User: The target is a TrmB family transcriptional regulator from Eubacteriales.

Target sequence: MKAQFITAEEVQDVLGVSRSKAYQIVQGMNRELKAQGFITISGKCPIAYFRKKFYGLEFDQNDRITPAPCSA

Starting antibody Fv: VH: DVQLVESGGGLVQPGGSRKLSCSASGFTFSEHEMHWVRQAPEKGLEWVAYISKSGSIIYYADTVKGRFTISRDDPKNTLFLQMTSLRSEDTAMYYCVRDSLDDDITYMDFWGQGTTLTVSS VL: DIVMTQATSSVPVTPGESVSISCRSSKSLADDSGSNYLYWFLQRPGQSPQLLIYRVSNRLSGVPDRFSGSGSGTAFTLTISRLEAEDVGVYYCMQDLDDLPTFGAGTKLELK

Here is the predicted structure of the unmutated complex.
């Protein structure tokens, strides 16, 4: 089953950001989505929207984000 | 009414172990991240540990890393702090602290009454 | 760790006056969007700390509007207008920019 949302906890892990920064990233994307008339859920955002915003992220077969290889 | 009730403190000898508990009620415990914060006499407030909603992300202050373990039992609405290798500088009032999320902003909005741990010979 | 400094340890106060409490951080508390991760707590005598202000200037529900916060970067201020006797206690600032929240040492307001 494809993941539909990415949580702030997952954003923190995948992007390697602080907890506070992860929540702010979600807040920023949800603010943009609300401005476009979409309903949002606090603490997470649609994974398709997250994918749009972060070029170069890798996804698994369930649209889950995988960490980028370290040695690039 | 929101309640956080800490227990398990008391007197312990240096090198000893102690497990603190925090019983939560009046809110959906599983929807909140949680912290332990301690207050030693005349040293003010020191953040100790954090646990995410799922329990998969855990952080510790450097002063307790390797000695303390935070955990949660969501079906029982209980937060824990397992402490080992206790030192005199661990003597403090320990607070269970709720983190709340509103409009994607987090903040430490509710603190329990605290339980006192005294580490002394 | 980010060090939080409250230079004044104690301030004698009189009900009705306005008072300001300063807090400085060892590095900027602003993220890329300009949001600052600074929080204010009050600990009244014999009580647990209670949150007053989150993210510099946002009052928690139930906190009177005589409490206001300001500042950015490395310098922050909590202002109490028309101080009441119940406002005495110790005020702590805290940062939560990274994974390791840290508190200032506290500023005690006490009646003259």
């Amino acid at each position: 089953m494809k993941a539909q949302f990415i949580t702030a906890e997952e954003v923190q892990d995948v992007l390697g950001v602080s907890r506070s920064k992860a929540y702010q990233i979600v807040q920023g994307m949800n603010r943009e989505l609300k401005a476009q008339g979409f309903i949002t859920i606090s603490g997470k955002c649609p994974i398709a929207y997250f994918r749009k915003k972060f070029y170069g992220l890798e996804f698994d077969q369930n649209d889950r984000i995988t960490p980028a290889p370290c040695s690039a | 009414d929101v309640q956080l009730v800490e227990s398990g403190g008391g007197l312990v000898q240096p090198g000893g172990s102690r497990k603190l508990s925090c019983s939560a009620s009046g809110f959906t415990f599983s929807e909140h991240e949680m912290h332990w914060v301690r207050q030693a006499p005349e040293k003010g407030l020191e953040w100790v540990a954090y646990i995410s909603k799922s329990g998969s992300i855990i952080y510790y202050a450097d002063t307790v890393k390797g000695r303390f373990t935070i955990s949660r039992d969501d079906p029982k609405n209980t937060l824990f702090l397992q402490m080992t290798s206790l030192r005199s500088e661990d003597t403090a009032m320990y607070y269970c602290v709720r983190d709340s999320l509103d409009d994607d902003i987090t903040y430490m909005d509710f603190w329990g009454q605290g339980t006192t741990l005294t580490v002394s010979s | 760790d980010i060090v939080m400094t409250q230079a004044t340890s104690s301030v004698p106060v009189t009900p009705g006056e306005s008072v300001s409490i300063s807090c400085r951080s060892s590095k900027s508390l602003a993220d890329d969007s300009g949001s600052n991760y600074l929080y204010w707590f009050l600990q009244r005598p014999g009580q647990s700390p209670q949150l007053l202000i989150y993210r510099v200037s946002n009052r928690l529900s139930g906190v009177p509007d005589r409490f206001s916060g300001s500042g950015s970067g490395t310098a922050f201020t909590l202002t109490i207008s028309r101080l009441e006797a119940e406002d005495v206690g110790v005020y702590y600032c805290m940062q939560d920019l990274d994974d390791l929240p840290t508190f200032g040492a506290g500023t005690k307001l006490e009646l003259k």

Every structure and every effect on binding discussed here is computed, not measured.

With each chain numbered sequentially, H: and L: marking the antibody's heavy and light chains and target residues unprefixed, what does the first trial, L:D99Y in CDR-L3, do?

Reply: It is predicted to diminish binding greatly. The aspartate hydrogen-bonds to the backbone of R19, and with tyrosine the complex has no reliable placement. A short carboxylate probably fits against that backbone in a way a bulky ring cannot.

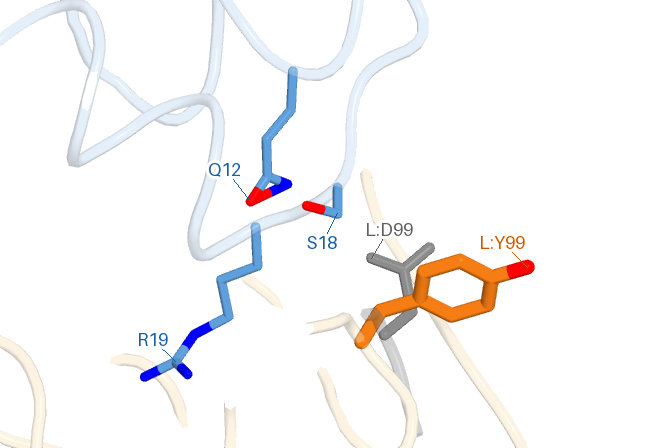
L:D99Y near Q12, S18 and R19, with the old side chain in gray, the new one in orange and target residues in blue. In every panel, a dashed line is a polar contact in that particular model; a bond that most other predictions lack is treated as absent in the text.

User: What about H:T106D, in CDR-H3?

Reply: The modelled interface deteriorates sharply. Threonine rests against Y23, while the aspartate's contacts are uncertain. The likely problem is the cost of partly burying a charge against an aromatic ring.

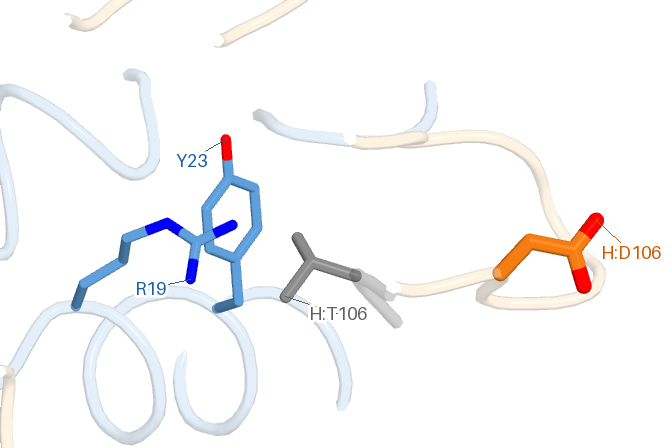
H:T106D near R19 and Y23, with the variant superimposed on the earlier design's pose.

User: How does H:S54G in CDR-H2 fare?

Reply: This mutation is predicted to diminish binding. Serine hydrogen-bonds to E9, and glycine has no hydroxyl to offer. The variant yields no dependable structure, but losing that bond and loosening the loop are both plausible causes.

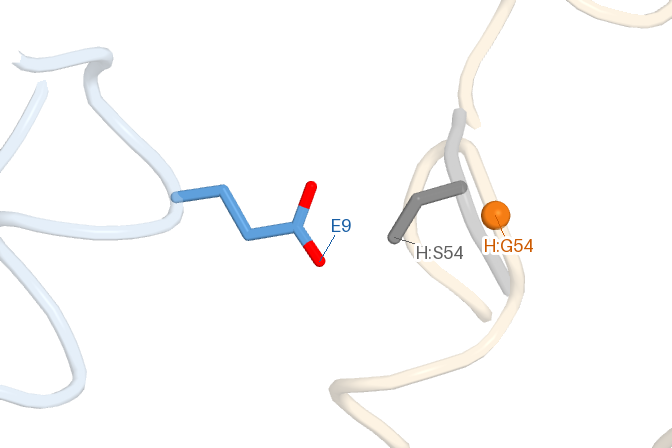
H:S54G beside the target's E9.

User: And H:S52A + H:S54G + H:I57T, all in that loop?

Reply: The modelled interface deteriorates. In the running best, both serines hydrogen-bond to E9, and H:I57 lies against E9 and Q12. The mutations remove the serine hydroxyls and shrink the nonpolar side chain, leaving the new contacts unresolved. Since H:S54G is unfavorable alone, the effects of the other two remain unclear.

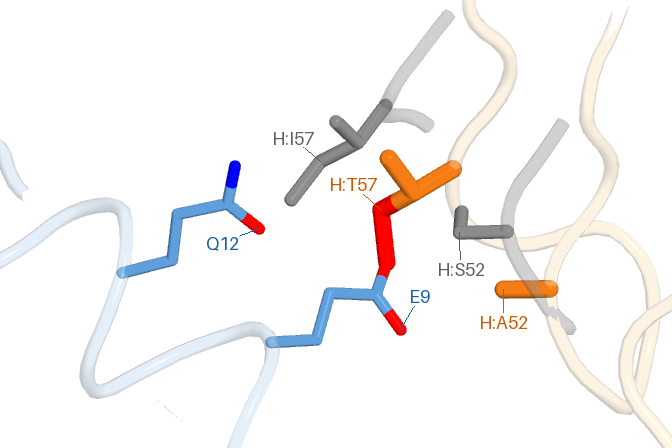
H:I57T and H:S52A with E9 and Q12.

User: What happens with H:Y59E + H:L101F + L:D98F, across CDR-H2, CDR-H3 and CDR-L3?

Reply: Together they are predicted to diminish binding severely. Beforehand, H:Y59 hydrogen-bonds to Q12, H:L101 nestles against Y23 and S42, and L:D98 only grazes S18. No trustworthy arrangement emerges afterward. Glutamate may fall short of Q12, or phenylalanine may crowd Y23, but this trial cannot separate the causes.

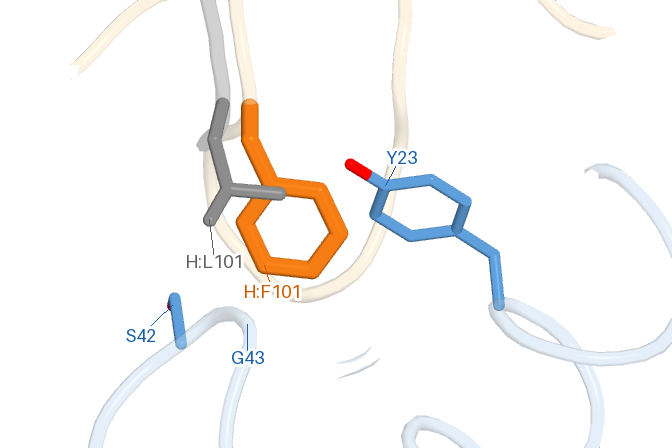
H:L101F with Y23, S42 and G43.

User: What comes of H:D104E + L:Y37L + L:D96F, in CDR-H3, CDR-L1 and CDR-L3?

Reply: The modelled interface deteriorates greatly. H:D104 hydrogen-bonds to N30 and the backbone of G43, L:Y37 to Q24 and the backbone of S20, and L:D96 forms a salt bridge with R19. The variant cannot be positioned reliably. Lengthening one acid, removing the tyrosine hydroxyl and taking a charged partner from R19 could each contribute.

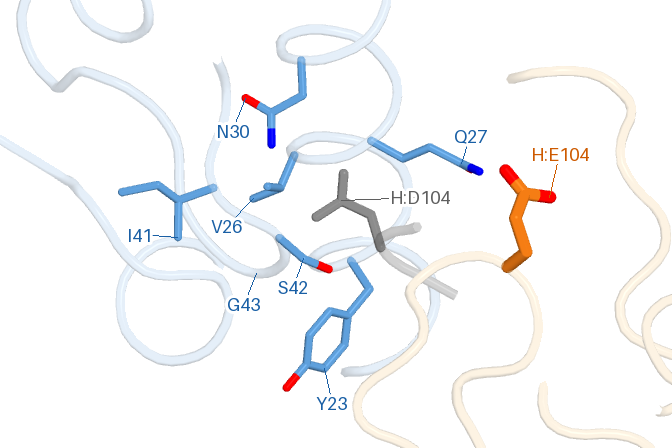
H:D104E overlaid on the earlier design's pose, near V26, Q27, N30, S42 and G43.

User: What does H:S52V do by itself?

Reply: It is predicted to diminish binding substantially. Serine both touches E9 and hydrogen-bonds to it, whereas valine's position is uncertain. A branched, nonpolar side chain cannot supply that bond and may also crowd the carboxylate.

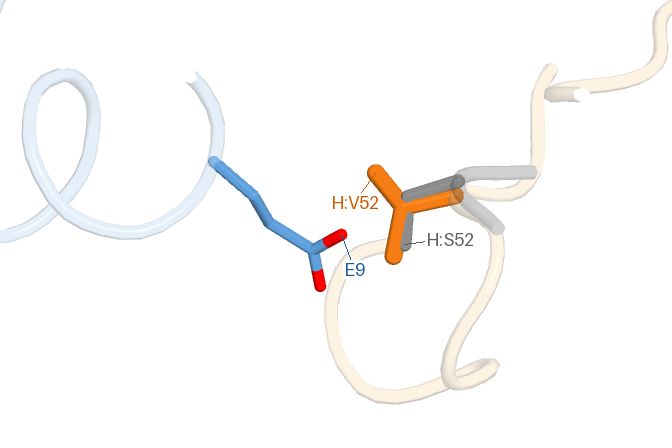
H:S52V beside E9, with the variant placed on the earlier design's pose.

User: How about H:D102E, in CDR-H3?

Reply: The modelled interface improves, and this variant replaces the starting design as the running best. Aspartate and glutamate alike only brush S42. The mutation keeps the charge and adds a little reach, but the contacts do not explain the gain.

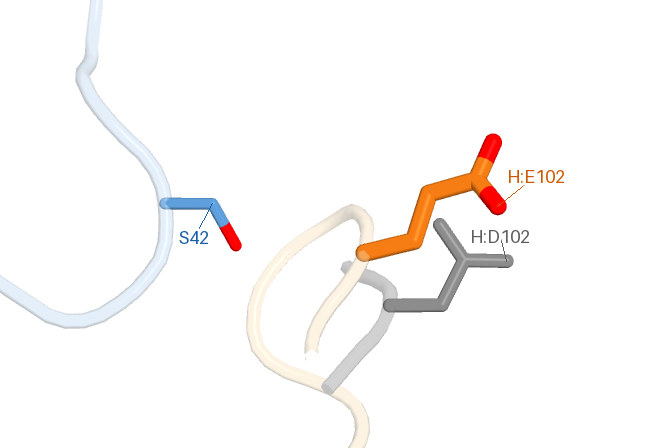
H:D102E beside the target's S42.

User: On that background, what about H:S54L + H:I57V + H:D104S?

Reply: This set is predicted to diminish binding sharply, so it is dropped. It removes the hydroxyl that bonds to E9, trims the side chain lying on E9 and Q12, and shortens the residue that reaches N30 and G43. The new contacts cannot be assigned with confidence. Lost polar bonds are a reasonable guess, though no mutation is isolated.

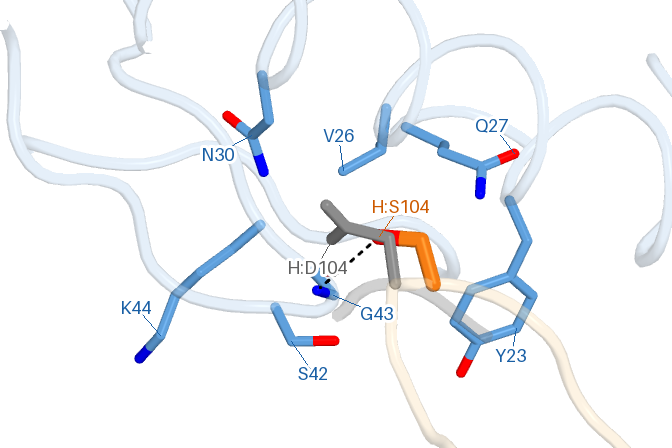
H:D104S among V26, Q27, N30, S42 and G43.

User: What is the effect of H:H32S, in CDR-H1?

Reply: It is predicted to boost binding and joins H:D102E in the running best. Neither histidine nor serine keeps steady contact with the target. Elsewhere, H:S52 gains packing against E9 and H:I105 against Q27. The benefit therefore looks indirect, perhaps because a smaller residue lets neighboring loops settle.

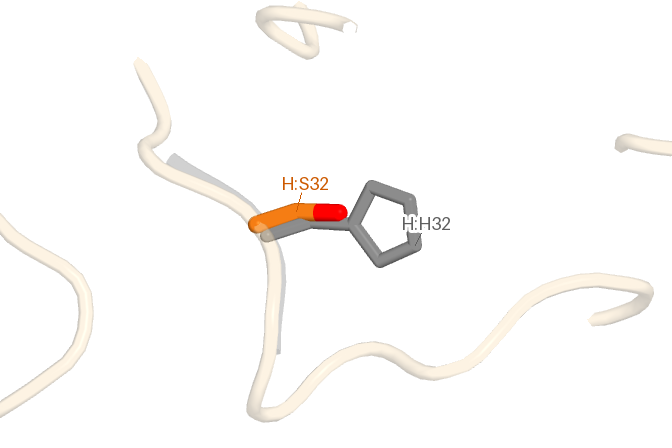
H:H32S, with no target residue near enough to be drawn.

User: And L:Y37H, in CDR-L1?

Reply: Here the modelled interface deteriorates. Tyrosine leans on S20 in the running best, while histidine merely skims Q24. The packing just gained at E9 and Q27 disappears, as does the backbone hydrogen bond from H:D103 to Q27. New contacts, including a salt bridge from H:D103 to K34, apparently do not compensate. The larger ring may be needed to reach S20.

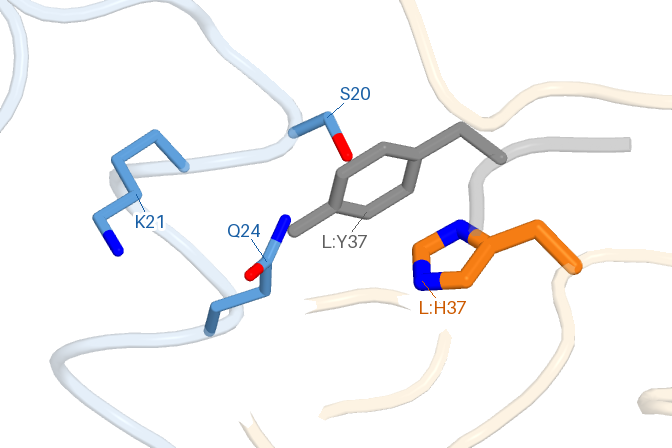
L:Y37H with S20, K21 and Q24.

User: How does L:D99Q turn out?

Reply: It is predicted to diminish binding greatly. Glutamine still sits against S18 but loses the hydrogen bond to the R19 backbone. The salt bridge from L:D31 to K21 and the backbone bond from L:L97 to S18 also go. Together with the tyrosine result, this suggests that the site needs aspartate's short reach, its charge, or both.

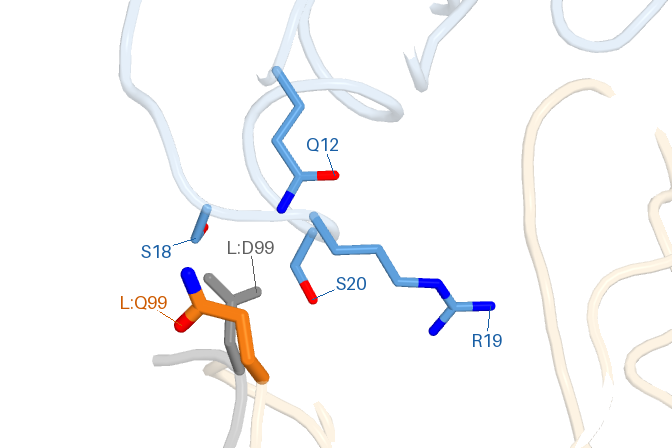
L:D99Q with Q12, S18, R19 and S20.

User: What about H:I57Y + H:L101T + H:D103F, in CDR-H2 and CDR-H3?

Reply: The modelled interface deteriorates severely. H:Y57 keeps the contacts with E9 and Q12 and adds packing and a hydrogen bond to D13. H:T101 stays on Y23 but trades packing against S42 and G43 for a backbone bond to S42. H:F103 retains the backbone bond to S42 and loses the one to Q27.

Hydrogen bonds also vanish between H:S56 and E9, H:D104 and S42, and H:T106 and R19. Disruption of CDR-H3 may outweigh the added contact with D13.

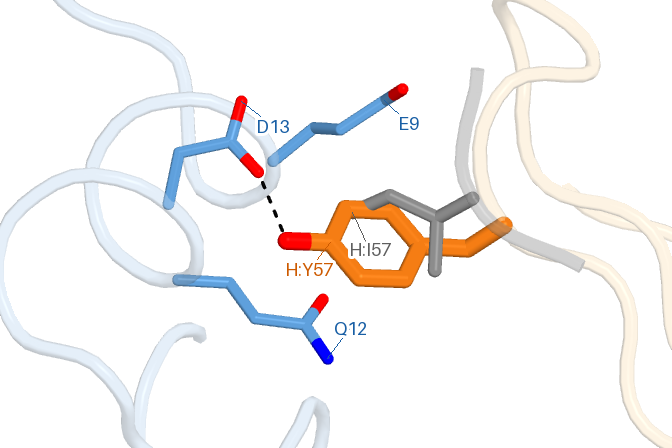
H:I57Y with E9, Q12 and D13.

User: What about H:I57F + H:T106V + L:P101L, in CDR-H2, CDR-H3 and CDR-L3?

Reply: The combination is predicted to boost binding, and all three mutations enter the running best. H:F57 covers E9 and Q12 and extends to D13. H:V106 stays against Y23 but gives up threonine's hydrogen bond to R19, and the bond from H:S56 to E9 is also lost. Neither L:P101 nor L:L101 touches the target consistently.

A broader ring on the helix and a nonpolar neighbor for Y23 both make chemical sense, but no single mutation can take the credit.

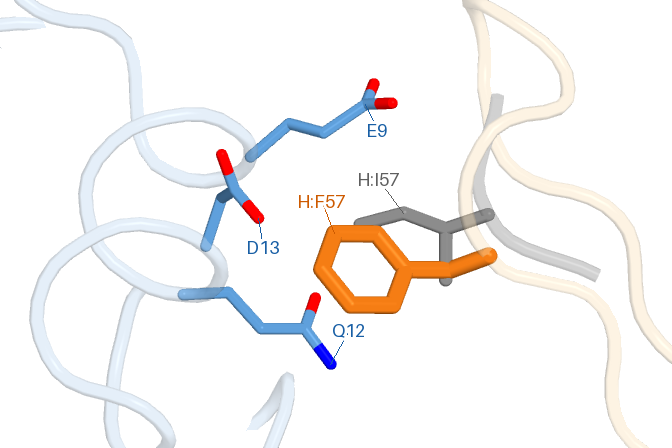
H:I57F with E9, Q12 and D13.

User: What does H:L101Y do on its own?

Reply: With tyrosine, the modelled interface deteriorates. Leucine fits against Y23, S42 and G43, whereas tyrosine touches and hydrogen-bonds to Y23 but leaves the S42 and G43 loop. Hydrogen bonds appear from L:R55 to Q27 and from L:D96 to S20, yet leucine's fit between helix and loop seems to matter more.

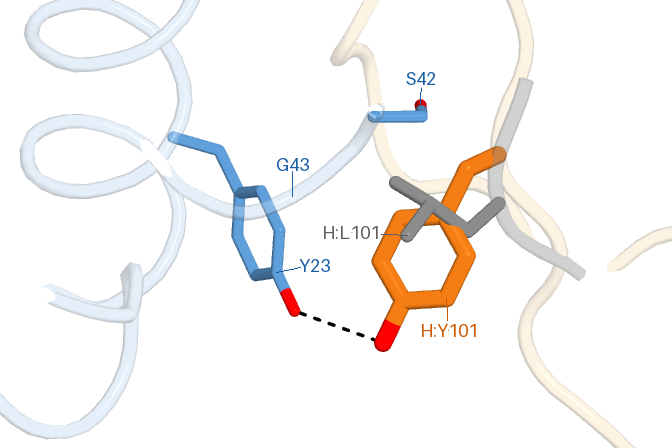
H:L101Y with Y23, S42 and G43.

User: And H:S52H + H:L101V + H:V106L?

Reply: These are predicted to diminish binding by a wide margin. H:H52 touches E9 without serine's hydrogen bond, H:V101 reaches Y23 but no longer S42 or G43, and H:L106 spreads from Y23 onto R19. Although L:D99 gains a bond to Q12, H:E33 loses its salt bridge with R19, and backbone bonds from H:S54 to E9 and H:D103 to S42 disappear. The larger H:L106 might disturb R19, but any of the mutations could contribute.

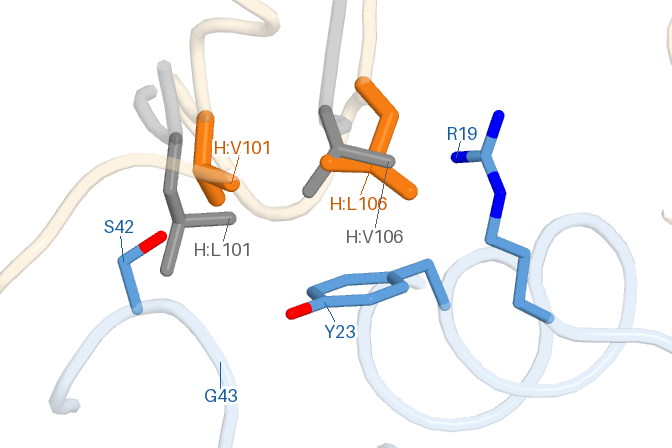
H:L101V and H:V106L with R19, Y23, S42 and G43.

User: Which design is best overall?

Reply: It is the one carrying H:H32S + H:I57F + H:D102E + H:T106V + L:P101L. Together these mutations are predicted to boost binding greatly over the start, and the interface is modelled with confidence.

Final design: VH: DVQLVESGGGLVQPGGSRKLSCSASGFTFSESEMHWVRQAPEKGLEWVAYISKSGSFIYYADTVKGRFTISRDDPKNTLFLQMTSLRSEDTAMYYCVRDSLEDDIVYMDFWGQGTTLTVSS VL: DIVMTQATSSVPVTPGESVSISCRSSKSLADDSGSNYLYWFLQRPGQSPQLLIYRVSNRLSGVPDRFSGSGSGTAFTLTISRLEAEDVGVYYCMQDLDDLLTFGAGTKLELK

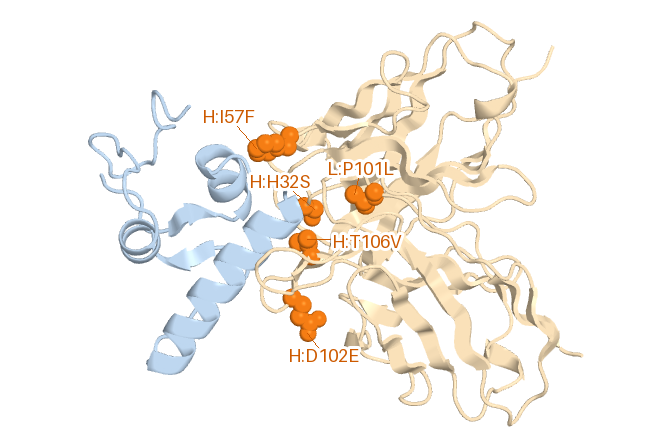
The whole final complex, with the target in pale blue, the binder in pale orange and side chains that differ from the start as orange spheres.

User: What does this target want from a binder?

Reply: The predictions favor acids around its basic residues: H:E33, H:D99 and L:D96 at R19, and L:D31 and L:D32 at K21. They also favor aspartate at L:99 for the R19 backbone, small hydroxyl side chains at H:52 and H:54 for E9, and tyrosine at L:37 against S20. H:D104 links N30 to the S42 and G43 loop, although its replacements appear only in combinations.

For packing, the preferred model has leucine at H:101 spanning Y23, S42 and G43. With less certainty, it points to a compact, uncharged residue at H:106 against Y23 and phenylalanine at H:57 over E9, Q12 and D13. Serine at H:32 and glutamate at H:102 are favored despite little or no direct contact.

The predictions argue against an acid at H:106, removing the hydroxyls at H:52 and H:54, larger neutral residues at L:99, and trading the fit of H:L101 for an extra hydrogen bond.